Editing a nanobody against a glycerol dehydratase reactivase subunit

A phenylalanine on a strand of the target marks this site, with a leucine-bearing helix and an arginine-bearing loop nearby. The target is a glycerol dehydratase reactivase beta/small subunit family protein from Oscillospiraceae, and the binder is a 125-residue nanobody.

Target sequence: MRPVEQERPTIKVFVASGYGRPATLLMLLHGIEEESIPFQVLEEQKGDAVALAWEASHQSRLEVGLGLDHDKLALHFGKLEADHPLFVISARSPEEQVRAIGANAARLVKKLPFKPLERQEEVNR

Starting binder sequence: DVQLVESGGGLVQPGGSLRLSCAASGRYLILPAMGWFRQAPGKAREFVVAINVFGRTYDAVSLEGRFTISRDNAKNTVYLQINSLRPEDTAVYYCASSVDSDSAMASEPRGYDYWGQGTLVTVSS

Co-folded model of the target and the binder:
Amino acid sequence: MRPVEQERPTIKVFVASGYGRPATLLMLLHGIEEESIPFQVLEEQKGDAVALAWEASHQSRLEVGLGLDHDKLALHFGKLEADHPLFVISARSPEEQVRAIGANAARLVKKLPFKPLERQEEVNR
Amino acid sequence: DVQLVESGGGLVQPGGSLRLSCAASGRYLILPAMGWFRQAPGKAREFVVAINVFGRTYDAVSLEGRFTISRDNAKNTVYLQINSLRPEDTAVYYCASSVDSDSAMASEPRGYDYWGQGTLVTVSS
Repeated sequence: MRPVEQERPTIKVFVASGYGRPATLLMLLHGIEEESIPFQVLEEQKGDAVALAWEASHQSRLEVGLGLDHDKLALHFGKLEADHPLFVISARSPEEQVRAIGANAARLVKKLPFKPLERQEEVNR
Repeated sequence: DVQLVESGGGLVQPGGSLRLSCAASGRYLILPAMGWFRQAPGKAREFVVAINVFGRTYDAVSLEGRFTISRDNAKNTVYLQINSLRPEDTAVYYCASSVDSDSAMASEPRGYDYWGQGTLVTVSS
């Protein structure tokens, strides 16, 4: 791609200002890369992870957005309501789950089955 | 919008070493690919080395491993270590970056969206 004005379709990854978990971000990006969909990573000044993911999905030509804040990681799709993301996990989740939410962003683009992100809760709450 | 500023060029003796720096600024929190190219007088611009966000490097085979790229994410800066300098290494060295994660284009100028103004390295005869 030659002109800087021409932008390739990418998954957008929006990261909260002052984000302090670089290893978590890199693991999420590994998940996207293993599924071979290009991504862009931007810092945003406002919003929690869900709001960031929503905005990212609406700026993405692929309609897929990820949002990261100090507390949570969220995956969103541009056709969903803002408060109903596809996935939300803790920013402190095991590396395998962090990698999986990244991979699921790419799998959403490719229309492939999602990797599991959450263990089922026990019935007793 | 990304700005790339190279520094560290100068006059060196054959057999010497030099370390170039490229500081990136702009809206993107992480630039997924950064690389170095060079252009000697009267020659086409040629690929030297690149590094992705994960630290994987891509080298021009013809340069025999004398050029090493590294990355400091905290400073948003990449470095080019040039060892065993030869007169034929005299060139303007350009830093380049891509805003997305397409490593298949790492050695191609068209894979990069932003370019620095260059820094001159002169190796005395």

Numbering is sequential along each chain and follows no antibody scheme. All structures, and all gains, losses and neutral effects, are computational estimates rather than measurements.

Trial 1. S101M replaces a CDR3 serine that lies against target Phe39 and hydrogen-bonds to its backbone. The modeled complex suggests that the edit greatly loosens binding relative to the starting design. The variant cannot be placed reliably; methionine lacks the hydroxyl and may be too long here.

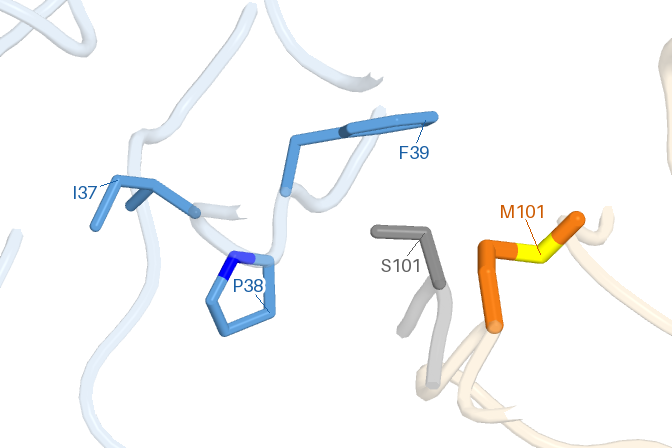
S101M laid onto the earlier design's pose, with the old side chain gray, the new one orange, and target Ile37, Pro38 and Phe39 blue. These views use one predicted model apiece and draw its polar contacts as dashes; some don't hold up in repeat predictions, and the text doesn't count them.

Trial 2. V99E changes a CDR3 valine that grazes target Phe39 and Gln40. With this edit, the binder is predicted to bind far more loosely. No dependable complex emerges, perhaps because a charge is poorly accommodated beside the strand.

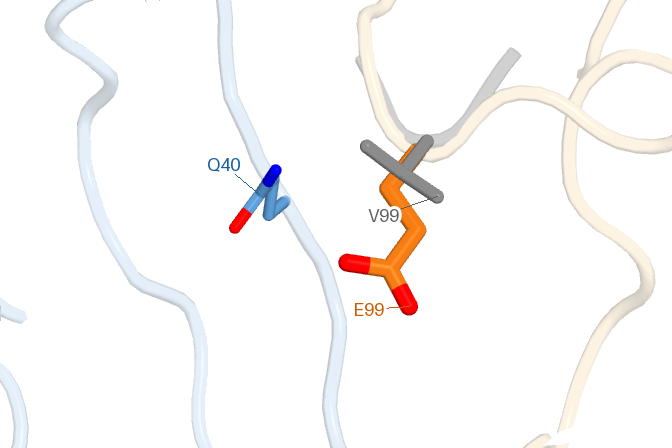
V99E beside target Gln40.

Trial 3. F54G removes a CDR2 ring resting on target Leu29, His30 and Glu33, while S101Y enlarges the serine beside target Phe39. From what the model says, the pair likely diminishes binding sharply. The binder's position becomes uncertain, and this trial cannot divide the blame.

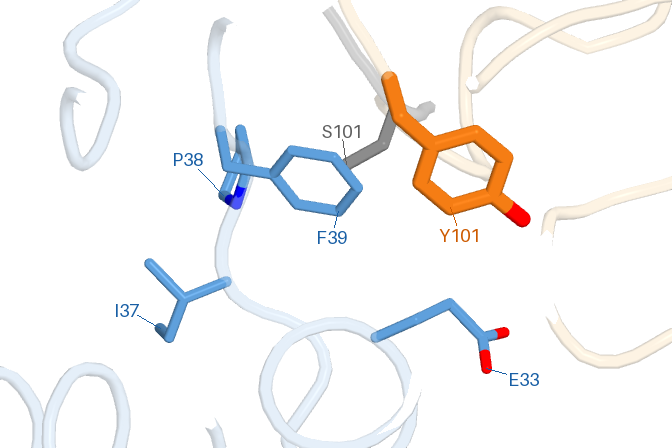
S101Y with target Glu33, Ile37, Pro38 and Phe39.

Trial 4. F54L puts leucine in place of that same ring on the target helix. Placed in the best design so far, it shifts predicted binding very unfavorably. No reliable arrangement is found, suggesting that hydrophobicity alone cannot replace the broad aromatic face.

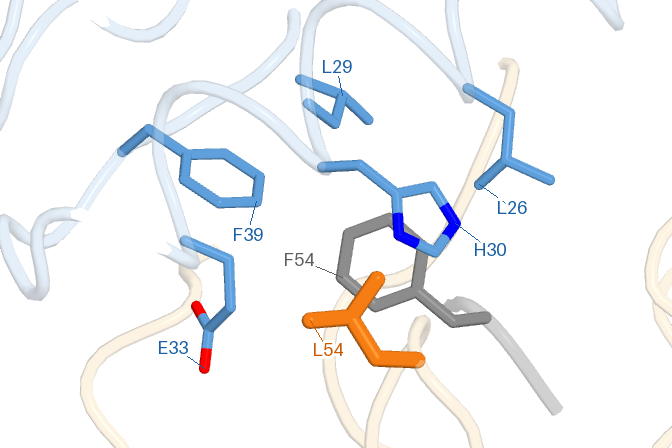
F54L among target Leu26, Leu29, His30, Glu33 and Phe39.

Trial 5. I30D alters a CDR1 isoleucine that brushes target Leu25 and Val41. Computed affinity is greatly diminished. The model settles on no clear complex, plausibly because aspartate is costly to strip of water beside nonpolar residues.

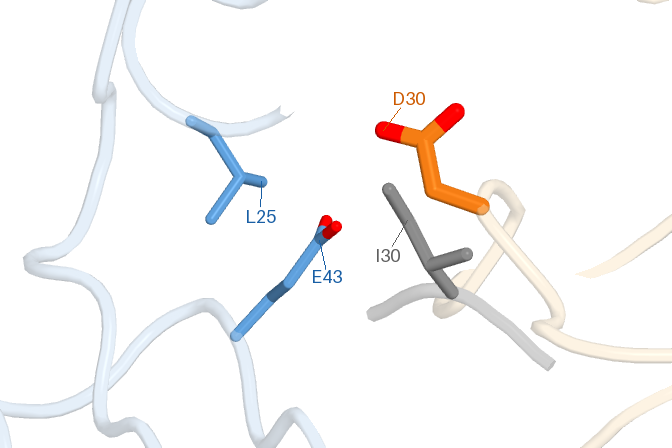
I30D near target Leu25 and Glu43.

Trial 6. P32T replaces a CDR1 proline lying against target Phe39. Compared with the best design so far, it produces much looser modeled binding. The docking is unresolved; proline may supply both a nonpolar surface and a rigid loop shape.

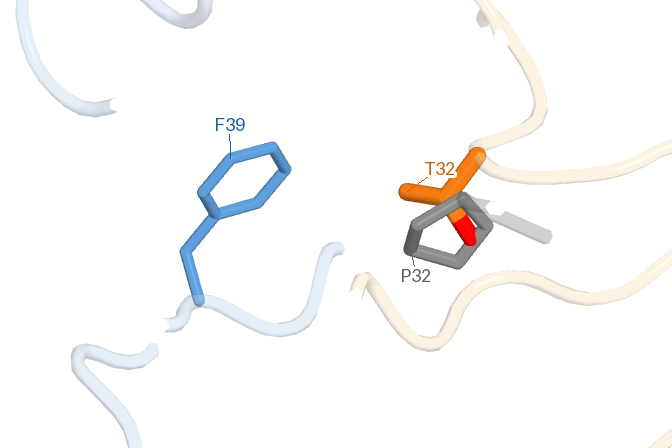
P32T beside target Phe39.

Trial 7. S101G deletes the side chain that hydrogen-bonds to the backbone of target Phe39. The model suggests that this loosens binding severely. No trustworthy placement remains, and since glycine adds no bulk, the lost hydroxyl or added flexibility is the likelier cause.

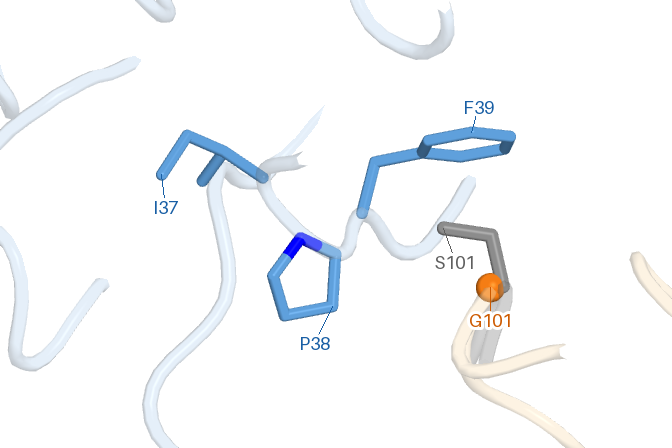
S101G with target Ile37, Pro38 and Phe39.

Trial 8. S101Y, now alone, replaces the same serine against target Phe39. The resulting binder is expected to bind far more loosely. It too lacks a dependable position, so this edit suffices for a loss like that of trial 3. Methionine, glycine and tyrosine together imply a need for a hydroxyl on a short side chain.

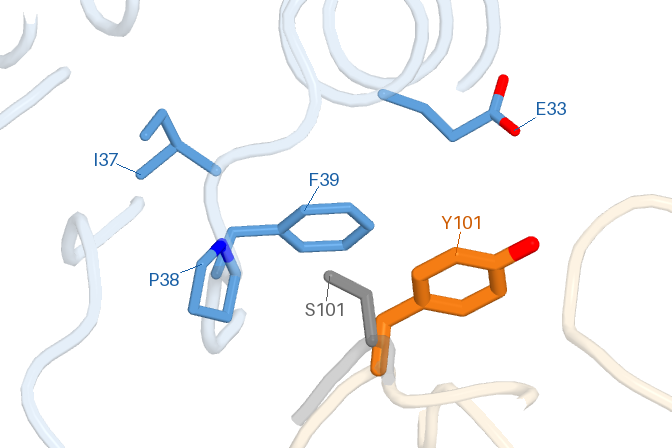
S101Y near target Glu33, Ile37, Pro38 and Phe39.

Trial 9. I30Y enlarges the isoleucine brushing target Leu25 and Val41, and S98R changes a CDR3 serine that skims target Arg8. According to the model, the pair likely enhances binding, and both edits are carried forward. Binder Tyr30 meets target Pro22, Leu25 and Leu26, while Arg98 finds no lasting partner. Binder Leu29 loses its packing with target Val15 and Val41, and binder Asp100 with target Thr10. Covering the nonpolar helix face is a plausible source of the gain, though neither edit is isolated.

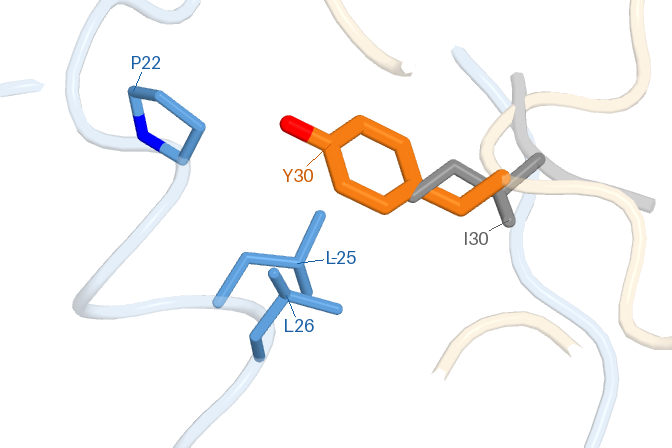
I30Y against target Pro22, Leu25 and Leu26.

Trial 10. A104R replaces a CDR3 alanine that has no consistent contact with the target. Added to the best design so far, it shifts predicted binding favorably and is kept. Binder Arg104 lies near target Arg8, a like charge, so the contacts do not explain the gain.

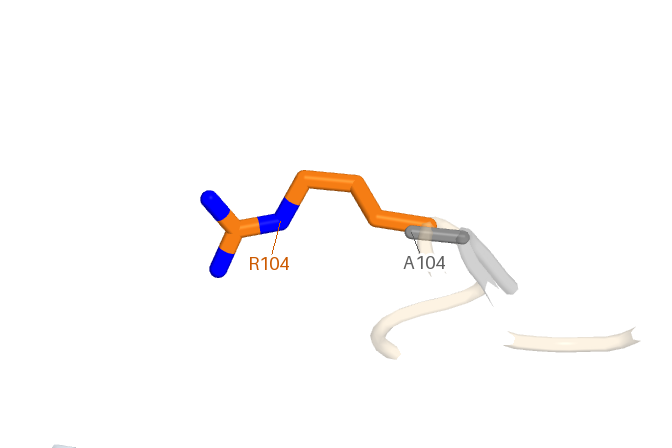
A104R, with no target residue close enough to be drawn.

Trial 11. F54T replaces the ring touching target Leu29, His30, Glu33 and Phe39. D100K reverses the charge of a CDR3 aspartate that now pairs with target Arg2 and touches Thr10 and Gln40. Predicted affinity falls far below that of the best design so far. No convincing complex forms; lost packing, repulsion from the target's arginines, or both could be responsible.

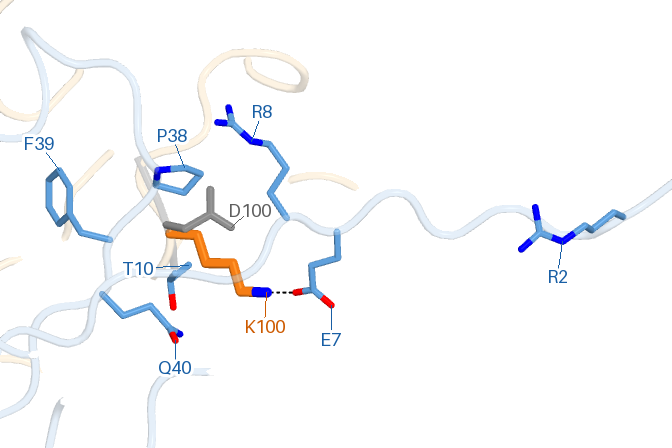
D100K with target Arg2, Arg8, Thr10, Gln40 and their neighbors.

Trial 12. D100G removes the aspartate paired with target Arg2, and S101E replaces the serine hydrogen-bonded to target Phe39. Together they produce much looser computed binding. The variant has no reliable placement. Moving the acid one position along apparently cannot compensate, although either edit might cause the loss.

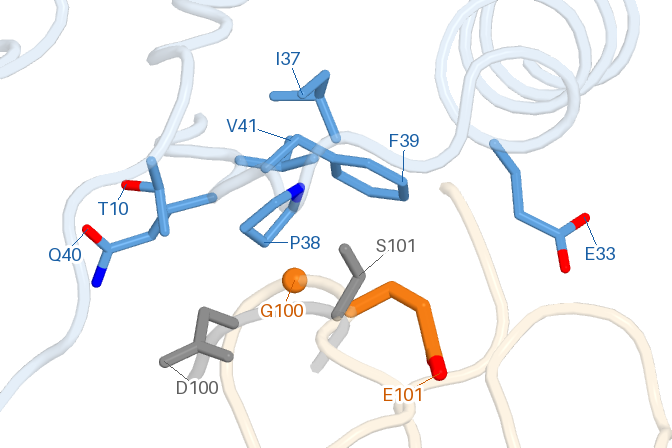
S101E and D100G near target Thr10, Glu33 and Ile37 through Val41.

Trial 13. Y30G strips away the ring covering target Pro22, Leu25 and Leu26. Modeling suggests that binding loosens greatly. The binder can no longer be positioned with confidence even though its Arg98 remains, which supports a real contribution from the tyrosine. Glycine may also make CDR1 too flexible.

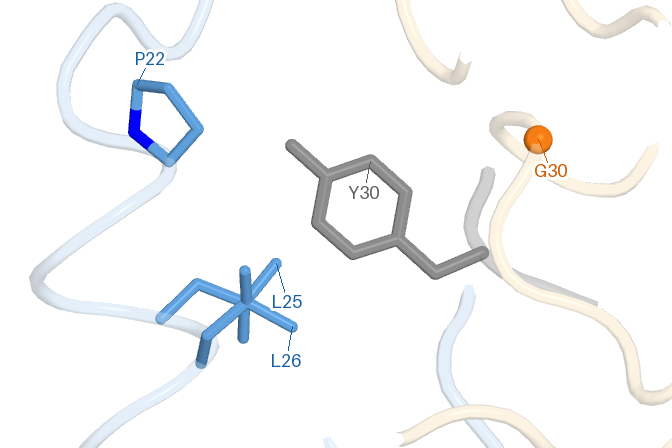
Y30G laid onto the earlier design's pose, with target Pro22, Leu25 and Leu26.

Trial 14. F54L, in the current background, again replaces the ring touching target Leu29, His30, Glu33 and Phe39. With leucine in place, the binder is predicted to bind more loosely. Its Leu54 keeps those helix contacts but misses target Phe39, which binder Val53 now touches, and CDR1 loses contacts with target Glu43 and Glu44. The penalty is smaller than in trial 4, perhaps because binder Tyr30 now helps hold the helix.

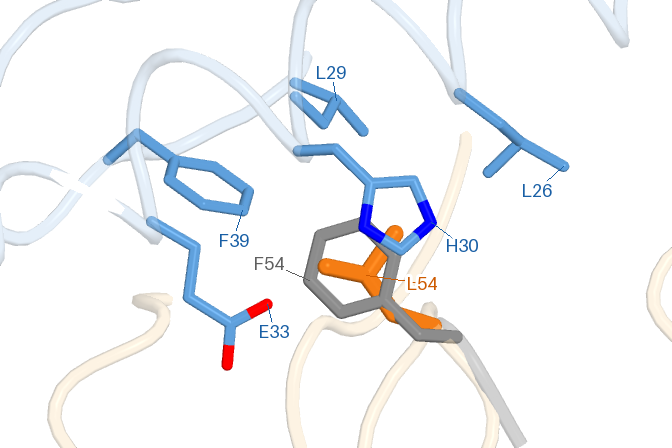
F54L with target Leu26, Leu29, His30, Glu33 and Phe39.

Trial 15. L29I reshapes a CDR1 leucine touching target Val15 and Glu43, and A33F enlarges a CDR1 alanine with no persistent target contact. From what the model says, the pair likely enhances binding, and both edits are retained. Binder Ile29 adds packing with target Val41 and Leu42 and a main-chain hydrogen bond to Val41. Target Arg8 trades its salt bridge with binder Asp102 for bridges with Asp100 and Asp113. Better seating along the strand may explain the gain, but binder Phe33, though still without a steady contact, could act through loop shape.

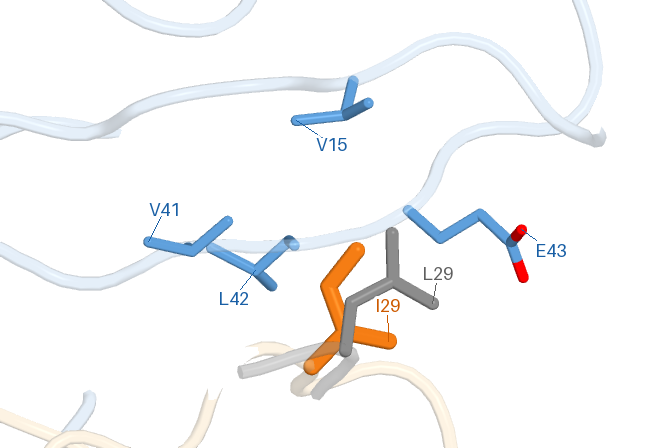
L29I against target Val15, Val41, Leu42 and Glu43.

Trial 16. I29Y replaces the isoleucine lying on target Val15, Val41, Leu42 and Glu43. Placed in the best design so far, it shifts modeled binding favorably and is carried forward. Binder Tyr29 preserves those contacts and the main-chain bond, reaches target Tyr19 and Leu25, and hydrogen-bonds to the Tyr19 backbone. Binder Tyr30 and Val53 gain helix contacts, while binder Tyr28 leaves target Gln40. The ring probably helps by spanning strands and helix while finding a partner for its hydroxyl.

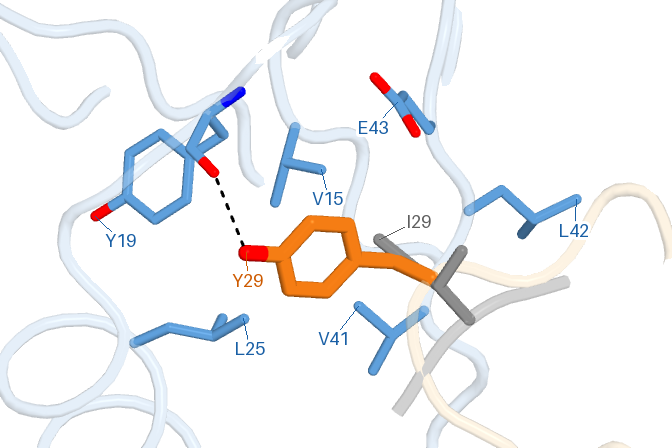
I29Y among target Val15, Tyr19, Leu25, Val41, Leu42 and Glu43.

Trial 17. F54Y adds a hydroxyl to the ring set among target Leu26, Leu29, His30, Glu33 and Phe39, and D100E lengthens the aspartate paired with target Arg8. Computed affinity is greatly diminished. Binder Tyr54 hydrogen-bonds to the backbone of target Leu29 and His30 but leaves Phe39. Binder Glu100 switches to target Arg2, and binder Asp102 replaces Asp113 at target Arg8. The new hydrogen bonds may not repay burying a hydroxyl, or the longer acid may fit poorly; the two effects are not separated.

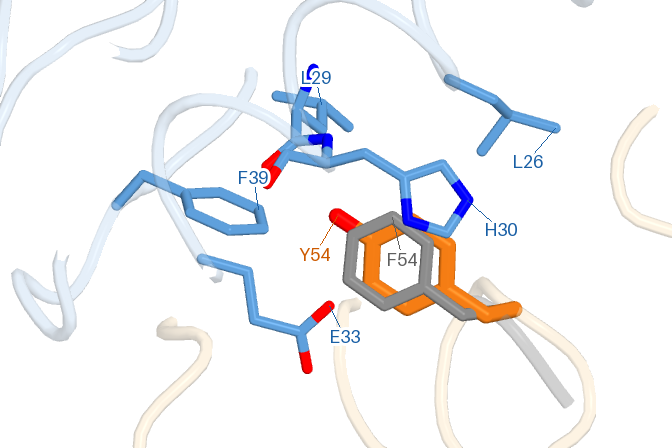
F54Y among target Leu26, Leu29, His30, Glu33 and Phe39.

Trial 18. R27S shortens a CDR1 arginine that rests on target Leu42 and forms a salt bridge with Glu44. It produces roughly equivalent predicted binding, and the best design so far keeps arginine. Binder Ser27 only grazes target Leu42 and Glu43, so the bridge probably adds little, as is common for ion pairs exposed to water.

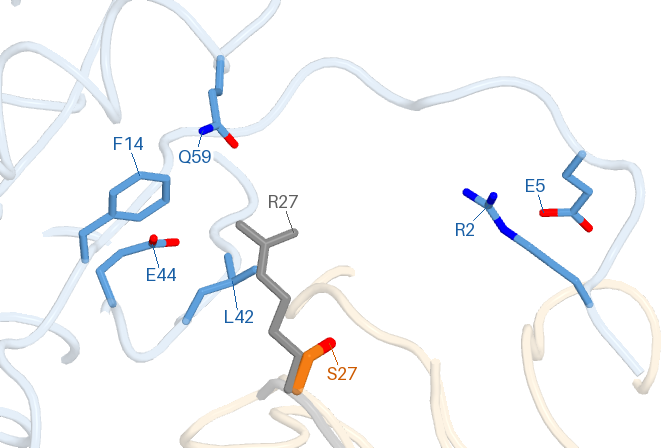
R27S with target Leu42, Glu44 and surrounding residues.

The best design overall comes from trial 16. Relative to the start it carries L29Y, I30Y, A33F, S98R and A104R, and it is predicted to bind far better, through a confidently modeled interface.

Final binder sequence: DVQLVESGGGLVQPGGSLRLSCAASGRYYYLPFMGWFRQAPGKAREFVVAINVFGRTYDAVSLEGRFTISRDNAKNTVYLQINSLRPEDTAVYYCASRVDSDSRMASEPRGYDYWGQGTLVTVSS

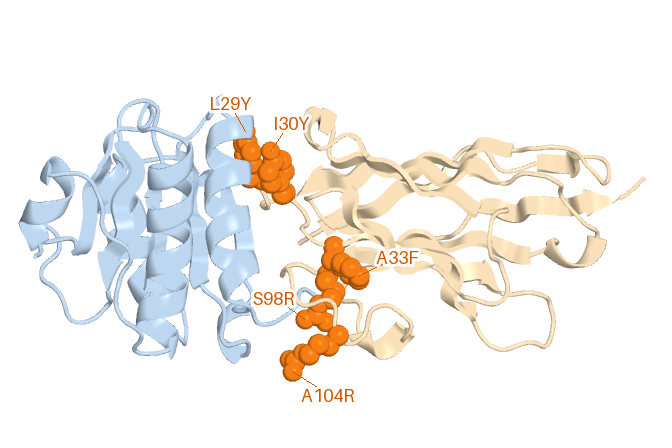
The whole final complex, with the target pale blue, the binder pale orange and the side chains that differ from the start as orange spheres.

The predictions favor aromatic side chains over this target's nonpolar surface: binder Tyr29 between strands and helix, Tyr30 on the helix leucines, and Phe54 reaching from the helix to target Phe39. Beside that phenylalanine they favor binder Pro32 and the small, hydrogen-bonding Ser101. Aspartate at binder position 100 appears to suit the target's loop arginines, although it is never edited alone. Binder Phe33, Arg98 and Arg104 accompany gains without a clear explanation from their own contacts, and position 27 tolerates serine. The predictions disfavor shrinking binder positions 30 or 54, placing an acid at 30 or 99, replacing Pro32 or Ser101, and combining F54Y with D100E, however conservative that pair looks.